The starting design is an antibody Fv modelled against a bacterial transposase, with both variable domains resting on a surface made largely of loops.

Target: MIPVPGGVKVWLATGHTDMRKGFPGLSLMVQETLKRDPMCGHLFVFRGRGGGLIKVIWHDGQGACLFTKKLERGRFIWPSAADGTVVITPGQLGYLLEGIDWRMPQKTWRPTSVG

Starting design: VH: EVQLQQSGPELVKPGASVKMSCKASGYTFTDYVMHWVKQKPGQGLEWIGYIHAGYDRIKYNEKFKGKATLTSDKSSSTAYMELSSLTSEDSAVYYCARGDTLDYWGQGTLVTVSA VL: DIVMTQSPATLSVTPGDRVSLSCRASQSINNLLHWYRQKSHESPRLLIKYATTLQSGIPSRFSGSGSGSDFTLSINSVEPEDVGVYYCQNDALGKSTFGSGTKLEIK

Structure prediction before any mutation:
């Protein structure tokens, strides 16, 4: 599970990204495409052409982090914003990671946490 | 009820240093960046830098490197800014402001540099 | 560094007027632009974040538009309380740059 503190924003790159990129390549995209500082502590999320693979990068104060999730089937529901980025909430990220439609203006559904 | 309470006005001599504070309440201090902004009398806003207490990250506007030093105290939820080698050009109101979008601002600290 | 250019410098209007304030970035900043109003002797107040999103508690007469390098703040019916200086702010690359401001006055 990705830790998302209350003040952290989640930046989605709209469209698709070459998923062969590792942290250095995705970090460069944060700077050049998203116009954000990859070291800022926020999460940056990228989706592949097939829609079933995402990567999330961030810095947590100690180091660079990369999270990858590949669906066995189906696609992650993704924004179509024209400006190439969308900021979502931590709750919306939870819905996105569960494959739920996070764009719905309904009561927030949260992933069940097993501690 | 997010609040940013800044320290009181300072009257200081050229060449001295001053340290001002910004005490945060109503949110988790370590989850958000704190920005500092300068405003000379009758003039616009000028960004100094930010500190993220949770990730121990500091970023400065190049213009203020060597002039401003940002620190924080997690236990008291307080951000600090020290200005060194004061000149009349440093006479201004200095604001702290929270988050990437500067959604909450302190009331400002007036610094007057006078011989 | 990215230069933010605001126009006009001063706008004198009558209550009820529709007004638009311009902010231009020297290069694309996507939607990483925020708008603030500063009333006399007060701290700035966030009005619009990410170019188009109205901040909670801000009247609906305020709206923002644009992306890339050209941005507009609109007030569809100016009220006397809207007097102040309006600043745009670039948030790209973790560096902040403010425009020089547009002063809104009531005739």
């Amino acid at each position: 599970m990705i830790p998302v503190p209350g003040g952290v924003k989640v930046w989605l790159a709209t469209g698709h990204t070459d998923m062969r990129k590792g942290f250095p390549g995705l970090s460069l995209m944060v700077q050049e495409t998203l116009k954000r500082d990859p070291m800022c502590g926020h999460l940056f999320v990228f989706r592949g052409r097939g829609g079933g693979l995402i990567k999330v990068i961030w810095h947590d104060g100690q180091g660079a982090c990369l999270f990858t999730k590949k669906l066995e089937r189906g696609r992650f529901i993704w924004p179509s914003a024209a400006d190439g980025t969308v900021v979502i909430t931590p709750g919306q990220l939870g819905y996105l990671l569960e494959g739920i439609d996070w764009r719905m203006p309904q009561k927030t559904w949260r992933p069940t946490s097993v501690g | 009820e997010v609040q940013l309470q800044q320290s009181g006005p300072e009257l200081v001599k050229p060449g001295a240093s001053v340290k001002m504070s910004c005490k945060a309440s109503g949110y988790t201090f370590t989850d958000y960046v704190m920005h500092w902004v300068k405003q000379k009398p009758g003039q616009g806003l000028e960004w100094i830098g930010y500190i993220h207490a949770g990730y121990d990250r500091i970023k400065y506007n190049e213009k203020f490197k060597g002039k401003a030093t940002l620190t924080s105290d997690k236990s008291s939820s307080t951000a600090y800014m020290e200005l060194s080698s004061l000149t009349s050009e440093d006479s201004a109101v200095y604001y702290c402001a929270r988050g990437d979008t500067l959604d909450y601002w302190g009331q400002g600290t007036l610094v007057t540099v006078s011989a | 560094d990215i230069v933010m250019t605001q126009s006009p410098a001063t706008l004198s209007v009558t209550p009820g007027d529709r007004v638009s304030l311009s902010c231009r970035a020297s290069q694309s900043i996507n939607n990483l632009l925020h708008w603030y109003r500063q009333k006399s002797h007060e701290s700035p107040r966030l009005l619009i974040k990410y170019a188009t999103t109205l901040q909670s508690g801000i009247p609906s007469r305020f709206s923002g538009s644009g992306s890339g390098s050209d941005f507009t703040l609109s007030i569809n019916s100016v009220e006397p309380e809207d007097v102040g200086v309006y600043y745009c702010q670039n948030d790209a690359l973790g560096k902040s740059t403010f425009g020089s401001g547009t002063k809104l006055e009531i005739k």

All structures and binding outcomes here come from computation, not measurement. Numbering is sequential along each chain; binder residues carry VH or VL, and the rest belong to the target.

VH lies against Gly6, Gly7, the stretch from Arg36 to His42, and Asp60 and Gly61. VL covers Lys9, Trp11 and the helix end leading into Lys35 and Arg36. Salt bridges join VH Asp100 and VL Asp91 to Arg36, and VH Lys59 to Asp37.

Is binding better or worse with VH Tyr32 to Ser and VH Asp100 to His?

Prediction: Far worse. In the starting design, VH Tyr32 in CDR-H1 rests on Gly7, while VH Asp100 in CDR-H3 pairs with Arg36 and hydrogen-bonds to His42. The variant has no reliable docking position. Serine removes the ring and histidine the negative charge, and either could matter.

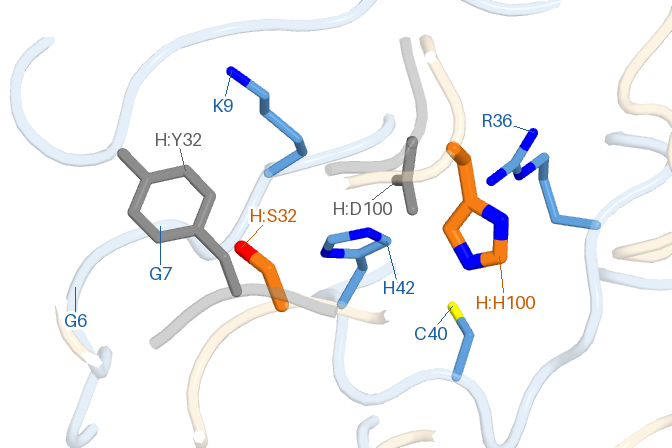
VH Asp100 to His and VH Tyr32 to Ser near Gly7, Arg36 and His42, with old side chains gray, new ones orange and target residues blue. These views use one predicted model apiece and draw its polar contacts as dashes; the description keeps to bonds found in a majority of the models.

Say we introduce VH Asp31 to Val and VL Asn31 to His. Gain, loss, or no real change?

Prediction: A loss. VH Asp31 in CDR-H1 hydrogen-bonds to the Gly6 backbone, which a valine side chain cannot do. VL Asn31 in CDR-L1 only grazes Thr85. The lost bond is the likelier cause, though the variant's placement is too uncertain to check.

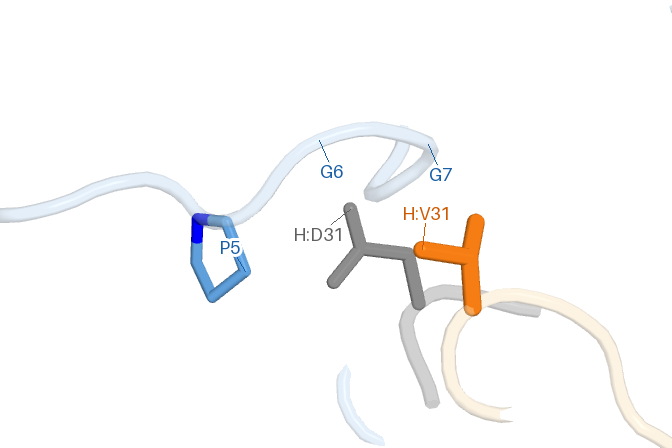
VH Asp31 to Val beside Pro5, Gly6 and Gly7.

Do VL Ser28 to Tyr and VL Leu32 to Ile tend to improve or spoil binding?

Prediction: They spoil it badly. Both lie in CDR-L1, where VL Ser28 just brushes Lys35 and VL Leu32 nestles against Trp11, Lys35 and Arg36. No dependable complex emerges. Isoleucine branches closer to the backbone and may fit that niche poorly, or the bulky tyrosine may interfere.

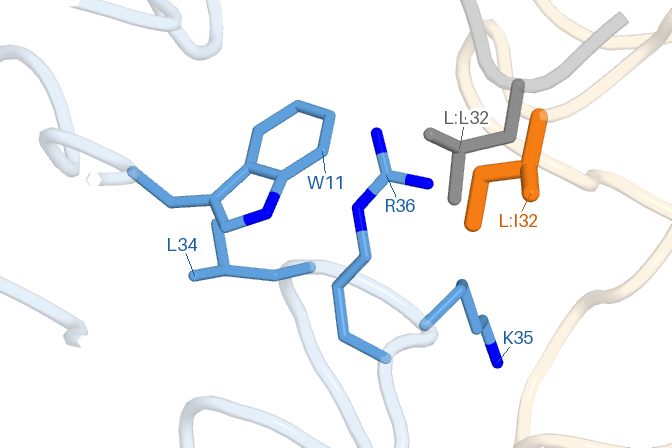
VL Leu32 to Ile among Trp11, Lys35 and Arg36.

If we make VH Tyr55 to Arg and VL Asn30 to Met, does binding go down?

Prediction: Yes, it drops sharply. VH Tyr55 in CDR-H2 lies against Gly41, Asp60 and Gly61, and VL Asn30 in CDR-L1 hydrogen-bonds to the Thr33 backbone while touching Lys35. The variant cannot be placed with confidence, perhaps because it gives up both a broad ring and a polar amide.

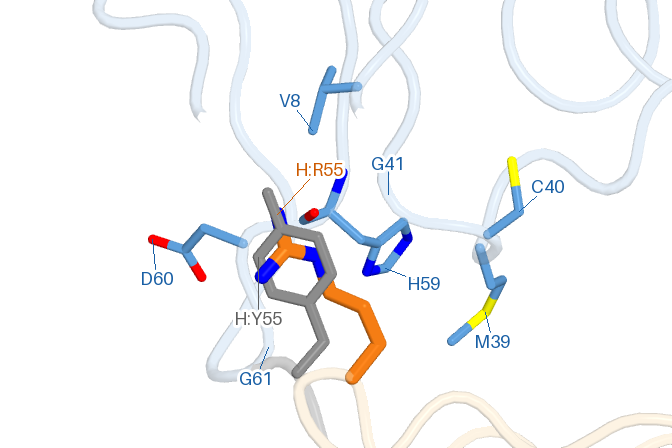
VH Tyr55 to Arg near Gly41, Asp60 and Gly61.

Do VH Val33 to Glu and VL Ser96 to Phe help or harm binding?

Prediction: They help. VH Val33 in CDR-H1 has no lasting target contact, and the glutamate only grazes Cys40. VL position 96 in CDR-L3 makes no steady contact before or after. Elsewhere, VH Asp100 gains a salt bridge to Lys9, while some contacts with Gly61, His42 and Arg36 fade. The effect may be indirect, since the new side chains' contacts do not explain it. Both substitutions enter the running best.

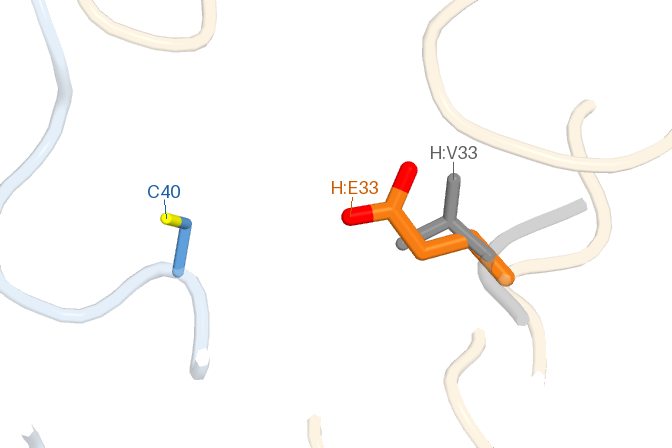
VH Val33 to Glu beside Cys40.

Is binding stronger or weaker with VH Tyr55 to Arg and VL Gly94 to Ser?

Prediction: Weaker. In the running best, VH Tyr55 spans Pro5, Val8, Gly41 and Asp60 and hydrogen-bonds to the Gly41 backbone. Arginine bonds to the Cys40 backbone and, of those partners, keeps only Gly41. VH Asp31 also loses its bond to Gly6. VL position 94 in CDR-L3 skims Asp37 either way, so the missing ring is the more plausible cause.

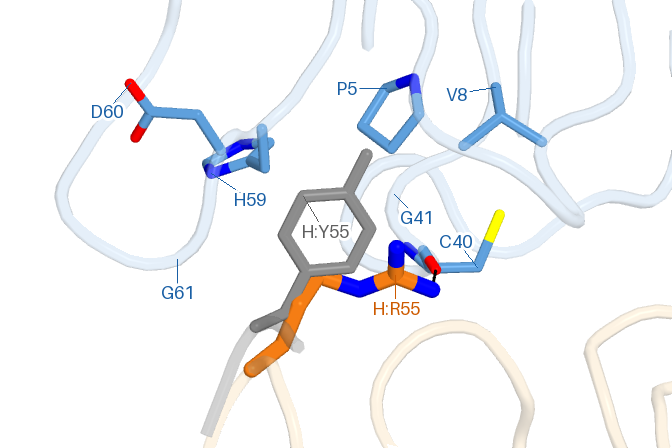
VH Tyr55 to Arg among Pro5, Val8, Cys40, Gly41 and Asp60.

Suppose we try VH Arg57 to Val and VH Lys59 to Arg. Does binding gain or lose?

Prediction: It loses heavily. Both original CDR-H2 residues form salt bridges with Asp37, and VH Arg57 also lies along Met39 and bonds to its backbone. The variant finds no convincing position. Valine gives up the polar contacts, and arginine at VH 59 keeps the charge but changes its shape; their effects cannot be separated.

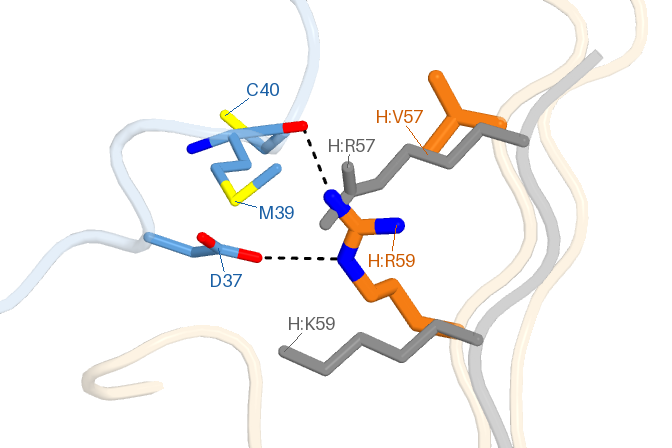
VH Arg57 to Val and VH Lys59 to Arg near Asp37 and Met39.

Would VH Asp31 to Ala and VL Asp91 to Thr improve binding or spoil it?

Prediction: They spoil it severely. VH Ala31 still touches Gly6 but loses the hydrogen bond. In CDR-L3, the salt bridge from VL Asp91 to Arg36 dwindles to a faint touch from threonine, and VH Asp100 loses its bond to His42. The neutral replacements apparently cannot stand in for the carboxylates.

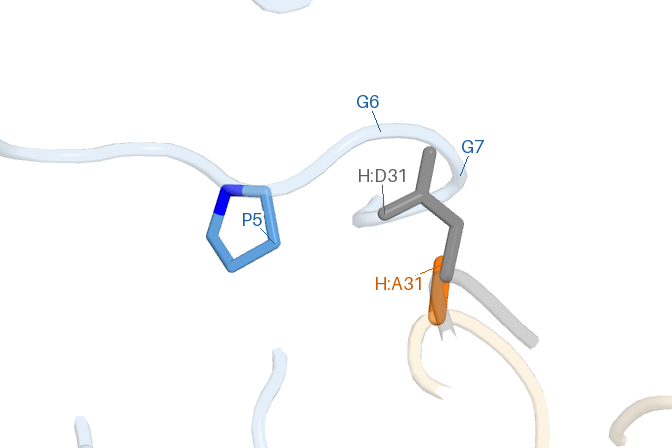
VH Asp31 to Ala beside Pro5, Gly6 and Gly7.

So with VH Tyr32 to Phe and VH Arg57 to Ile, does binding fall?

Prediction: No, it goes up. VH Phe32 rests on Gly7 as tyrosine did, so the hydroxyl seems dispensable. VH Ile57 gives up Asp37 and Met39 and settles against Gly61, while VH Asp31 gains a backbone-to-backbone hydrogen bond with Gly7. Exposed salt bridges compete with water, which may make this one cheap to lose, especially with VH Lys59 retained. Both substitutions are carried forward.

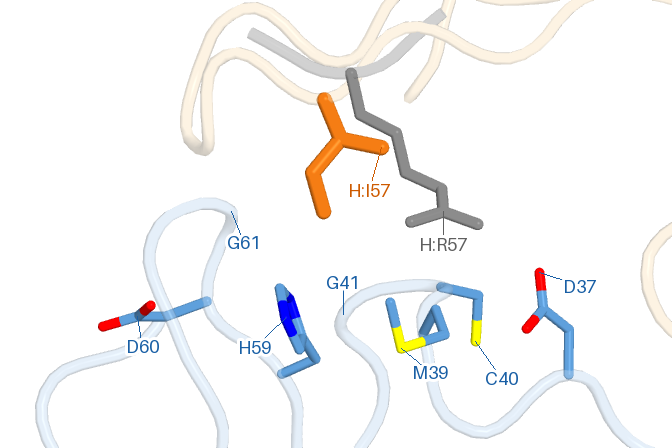
VH Arg57 to Ile near Asp37, Met39 and Gly61.

Plainly, do VH Asp31 to Val and VH Asp100 to Ser help or harm?

Prediction: They do great harm. VH Asp31 holds the Gly6–Gly7 backbone, and VH Asp100 bridges Lys9 and Arg36. Valine has no polar group, and serine is short and uncharged. The model offers no trustworthy pose, possibly because both attachment points weaken together.

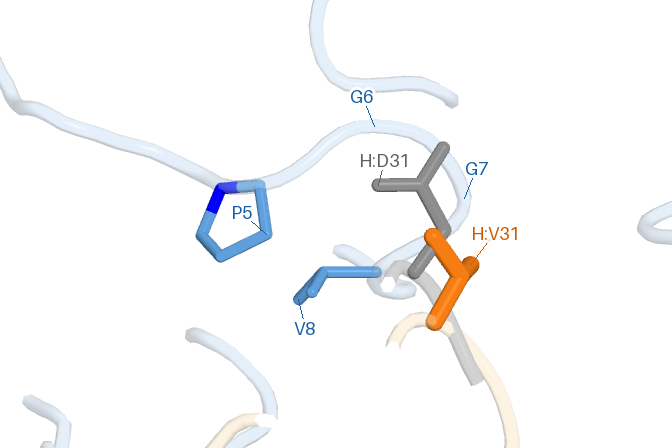
VH Asp31 to Val beside the loop from Pro5 to Val8.

Is binding worse or better with VL Ser28 to Gly and VL Leu93 to Phe?

Prediction: Neither; it is about the same. VL position 28 still just brushes Lys35. In CDR-L3, VL Phe93 leans on Gln31 and Lys35 as leucine does and keeps the backbone hydrogen bond to Lys35, which needs no particular side chain. The larger ring finds no new partner, and the running best stands.

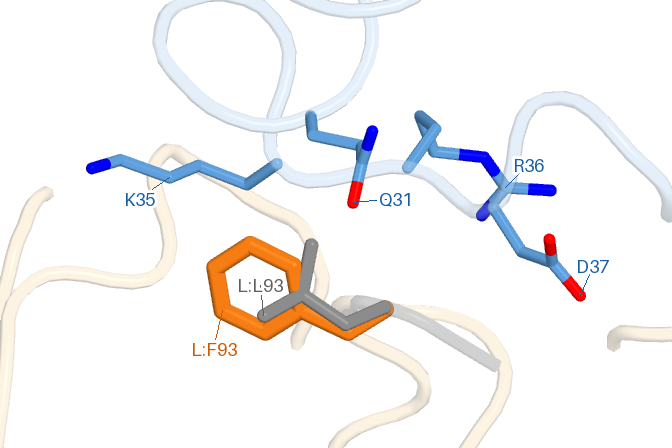
VL Leu93 to Phe near Gln31 and Lys35.

Say we engineer in VH His52 to Tyr and VL Ala92 to Val. Gain, loss, or no change?

Prediction: A gain. VH Tyr52 in CDR-H2 lies against Pro5, as histidine did, and aromatic rings generally pair well with proline. In CDR-L3, VL Val92 makes firm contact with Lys35, which alanine hardly reached. Added nonpolar surface at either site could explain the result, and both substitutions join the running best.

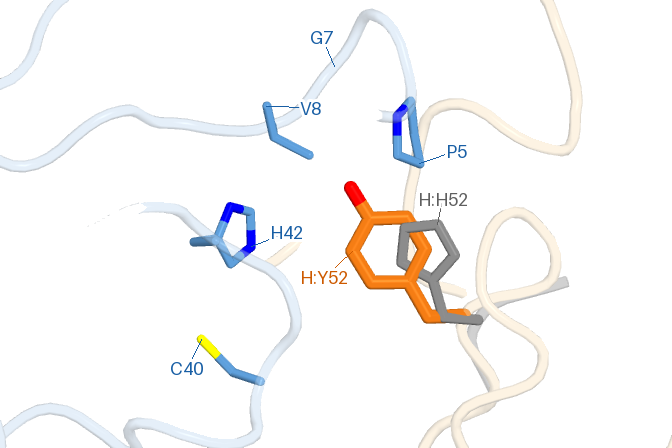
VH His52 to Tyr near Pro5, Val8 and His42.

Are VH Asp31 to Arg and VH Gly54 to Pro likely to improve or spoil binding?

Prediction: They spoil it badly. VH Arg31 touches Gly7 but loses the hydrogen bonds to that loop. In CDR-H2, VH Pro54 presses on Pro5, which glycine only grazed, but VH Phe32 leaves Gly7, VH Tyr52 moves from Pro5 to Gly41, and VH Tyr55 leaves Val8. The long cation or the rigid proline may be dislodging these rings.

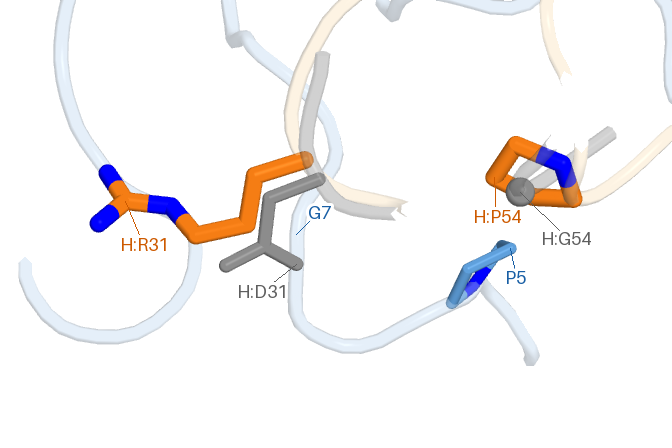
VH Asp31 to Arg and VH Gly54 to Pro near Pro5 and Gly7, with the old binder laid onto the new pose.

If we introduce VH Asp31 to Thr and VH Lys59 to Tyr, does binding go down?

Prediction: Yes, steeply. Threonine is polar but may not reproduce the hold of VH Asp31 on Gly6, and tyrosine lacks the charge with which VH Lys59 pairs with Asp37. The variant has no well-defined position, so the cause remains open.

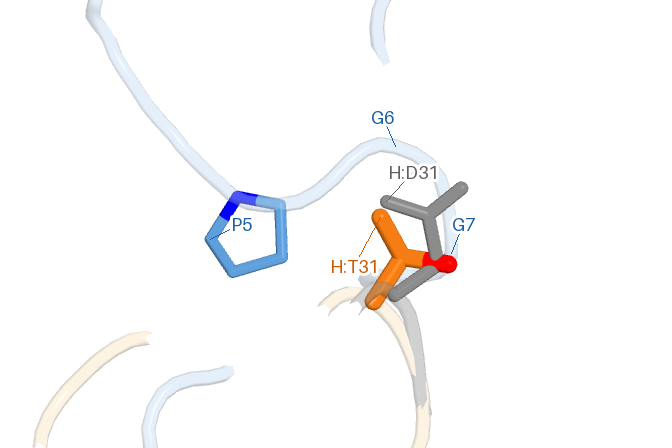
VH Asp31 to Thr beside Pro5, Gly6 and Gly7, with the variant laid onto the earlier design's pose.

Do VH Asp100 to Lys and VL Tyr50 to Trp help binding or harm it?

Prediction: They harm it greatly. Lysine puts a positive charge where VH Asp100 pairs with Lys9 and Arg36. Tryptophan enlarges the CDR-L2 ring that lies against Lys9 and Trp11. With no reliable complex to inspect, repulsion is a reasonable guess, though crowding could contribute.

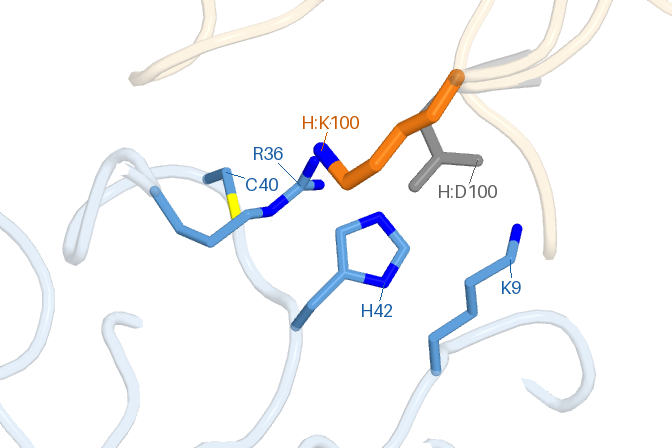
VH Asp100 to Lys near Lys9 and Arg36, with the variant laid onto the earlier design's pose.

Is binding better or worse with VH Tyr52 to His and VH Ile57 to Arg, both starting residues?

Prediction: Worse. VH Arg57 trades Gly61 for its old contacts with Asp37 and Met39, but VH His52 loses hold of Pro5. VH Asp31 drops its bond to Gly7, and the hydrogen bond to His42 passes from VH Glu33 to VH Asp100. This suggests that at least one of VH Tyr52 and VH Ile57 contributes in its own right.

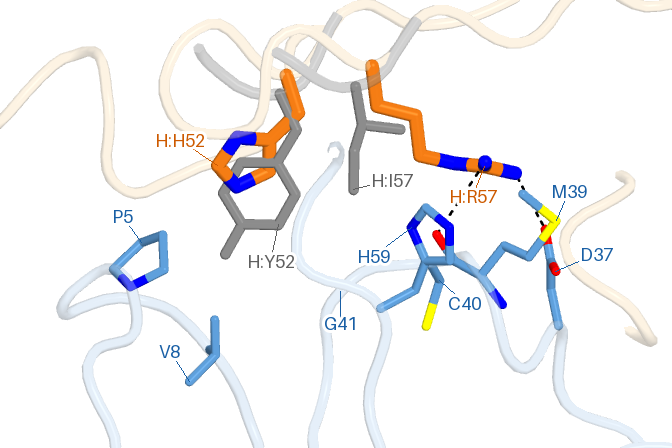
VH Ile57 to Arg and VH Tyr52 to His near Pro5, Asp37 and Met39.

Suppose we make VH Tyr55 to Phe and VL Gly94 to Asp. Gain, loss, or neither?

Prediction: A loss. VH Phe55 keeps the ring contacts and adds Val4, but loses the hydrogen bond to Gly41. VL Asp94 gains a salt bridge to Arg36 and a bond to the Asp37 backbone, yet sits close to Asp37's negative charge. VH Tyr52 also leaves Pro5 for His42. The missing hydroxyl or the repulsion may outweigh the additions.

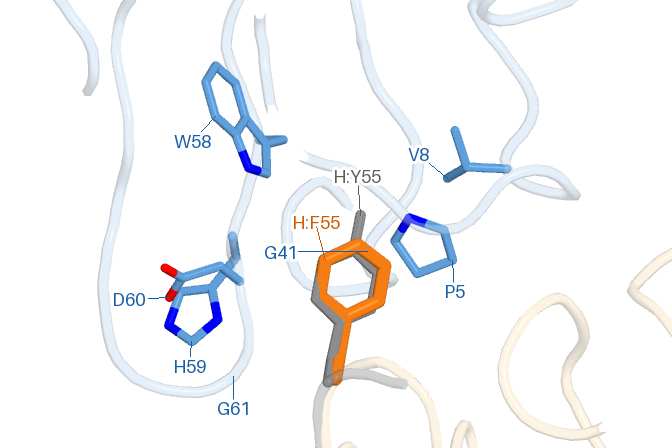
VH Tyr55 to Phe among Pro5, Val8, Gly41 and Asp60.

The overall best design carries VH Phe32, Glu33, Tyr52 and Ile57 with VL Val92 and Phe96. It is predicted to bind far better than the start, with a confidently modelled interface.

Final design: VH: EVQLQQSGPELVKPGASVKMSCKASGYTFTDFEMHWVKQKPGQGLEWIGYIYAGYDIIKYNEKFKGKATLTSDKSSSTAYMELSSLTSEDSAVYYCARGDTLDYWGQGTLVTVSA VL: DIVMTQSPATLSVTPGDRVSLSCRASQSINNLLHWYRQKSHESPRLLIKYATTLQSGIPSRFSGSGSGSDFTLSINSVEPEDVGVYYCQNDVLGKFTFGSGTKLEIK

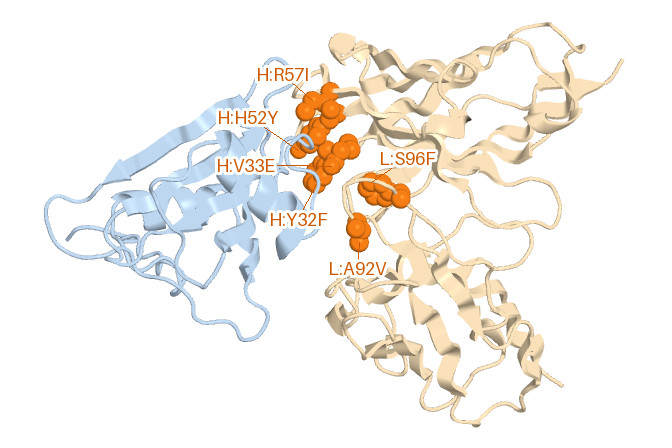
The whole final complex, with the target pale blue, the binder pale orange and side chains that differ from the start as orange spheres.

What, then, does this target want? Substitutions came in pairs, so individual roles are inferred. The predictions favor acids at VH 100 and VL 91 facing Lys9 and Arg36, lysine at VH 59 facing Asp37, and aspartate at VH 31 to hold the Gly6–Gly7 backbone. VH Glu33 can add a hydrogen bond to His42.

Over the patch formed by Pro5 to Val8, Gly41 and Gly61, they favor phenylalanine at VH 32, tyrosines at VH 52 and 55, and isoleucine at VH 57. Along Lys9, Trp11 and Lys35, they favor VL Tyr50, Leu32 and Val92, with VL Asn30 bonding to Thr33 and either leucine or phenylalanine at VL 93.

They argue against neutralizing or reversing the interface aspartates, replacing VH Lys59, removing the ring or hydroxyl of VH Tyr55, putting proline at VH 54, or placing an acid beside Asp37. An extra salt bridge alone is no assurance of better predicted binding.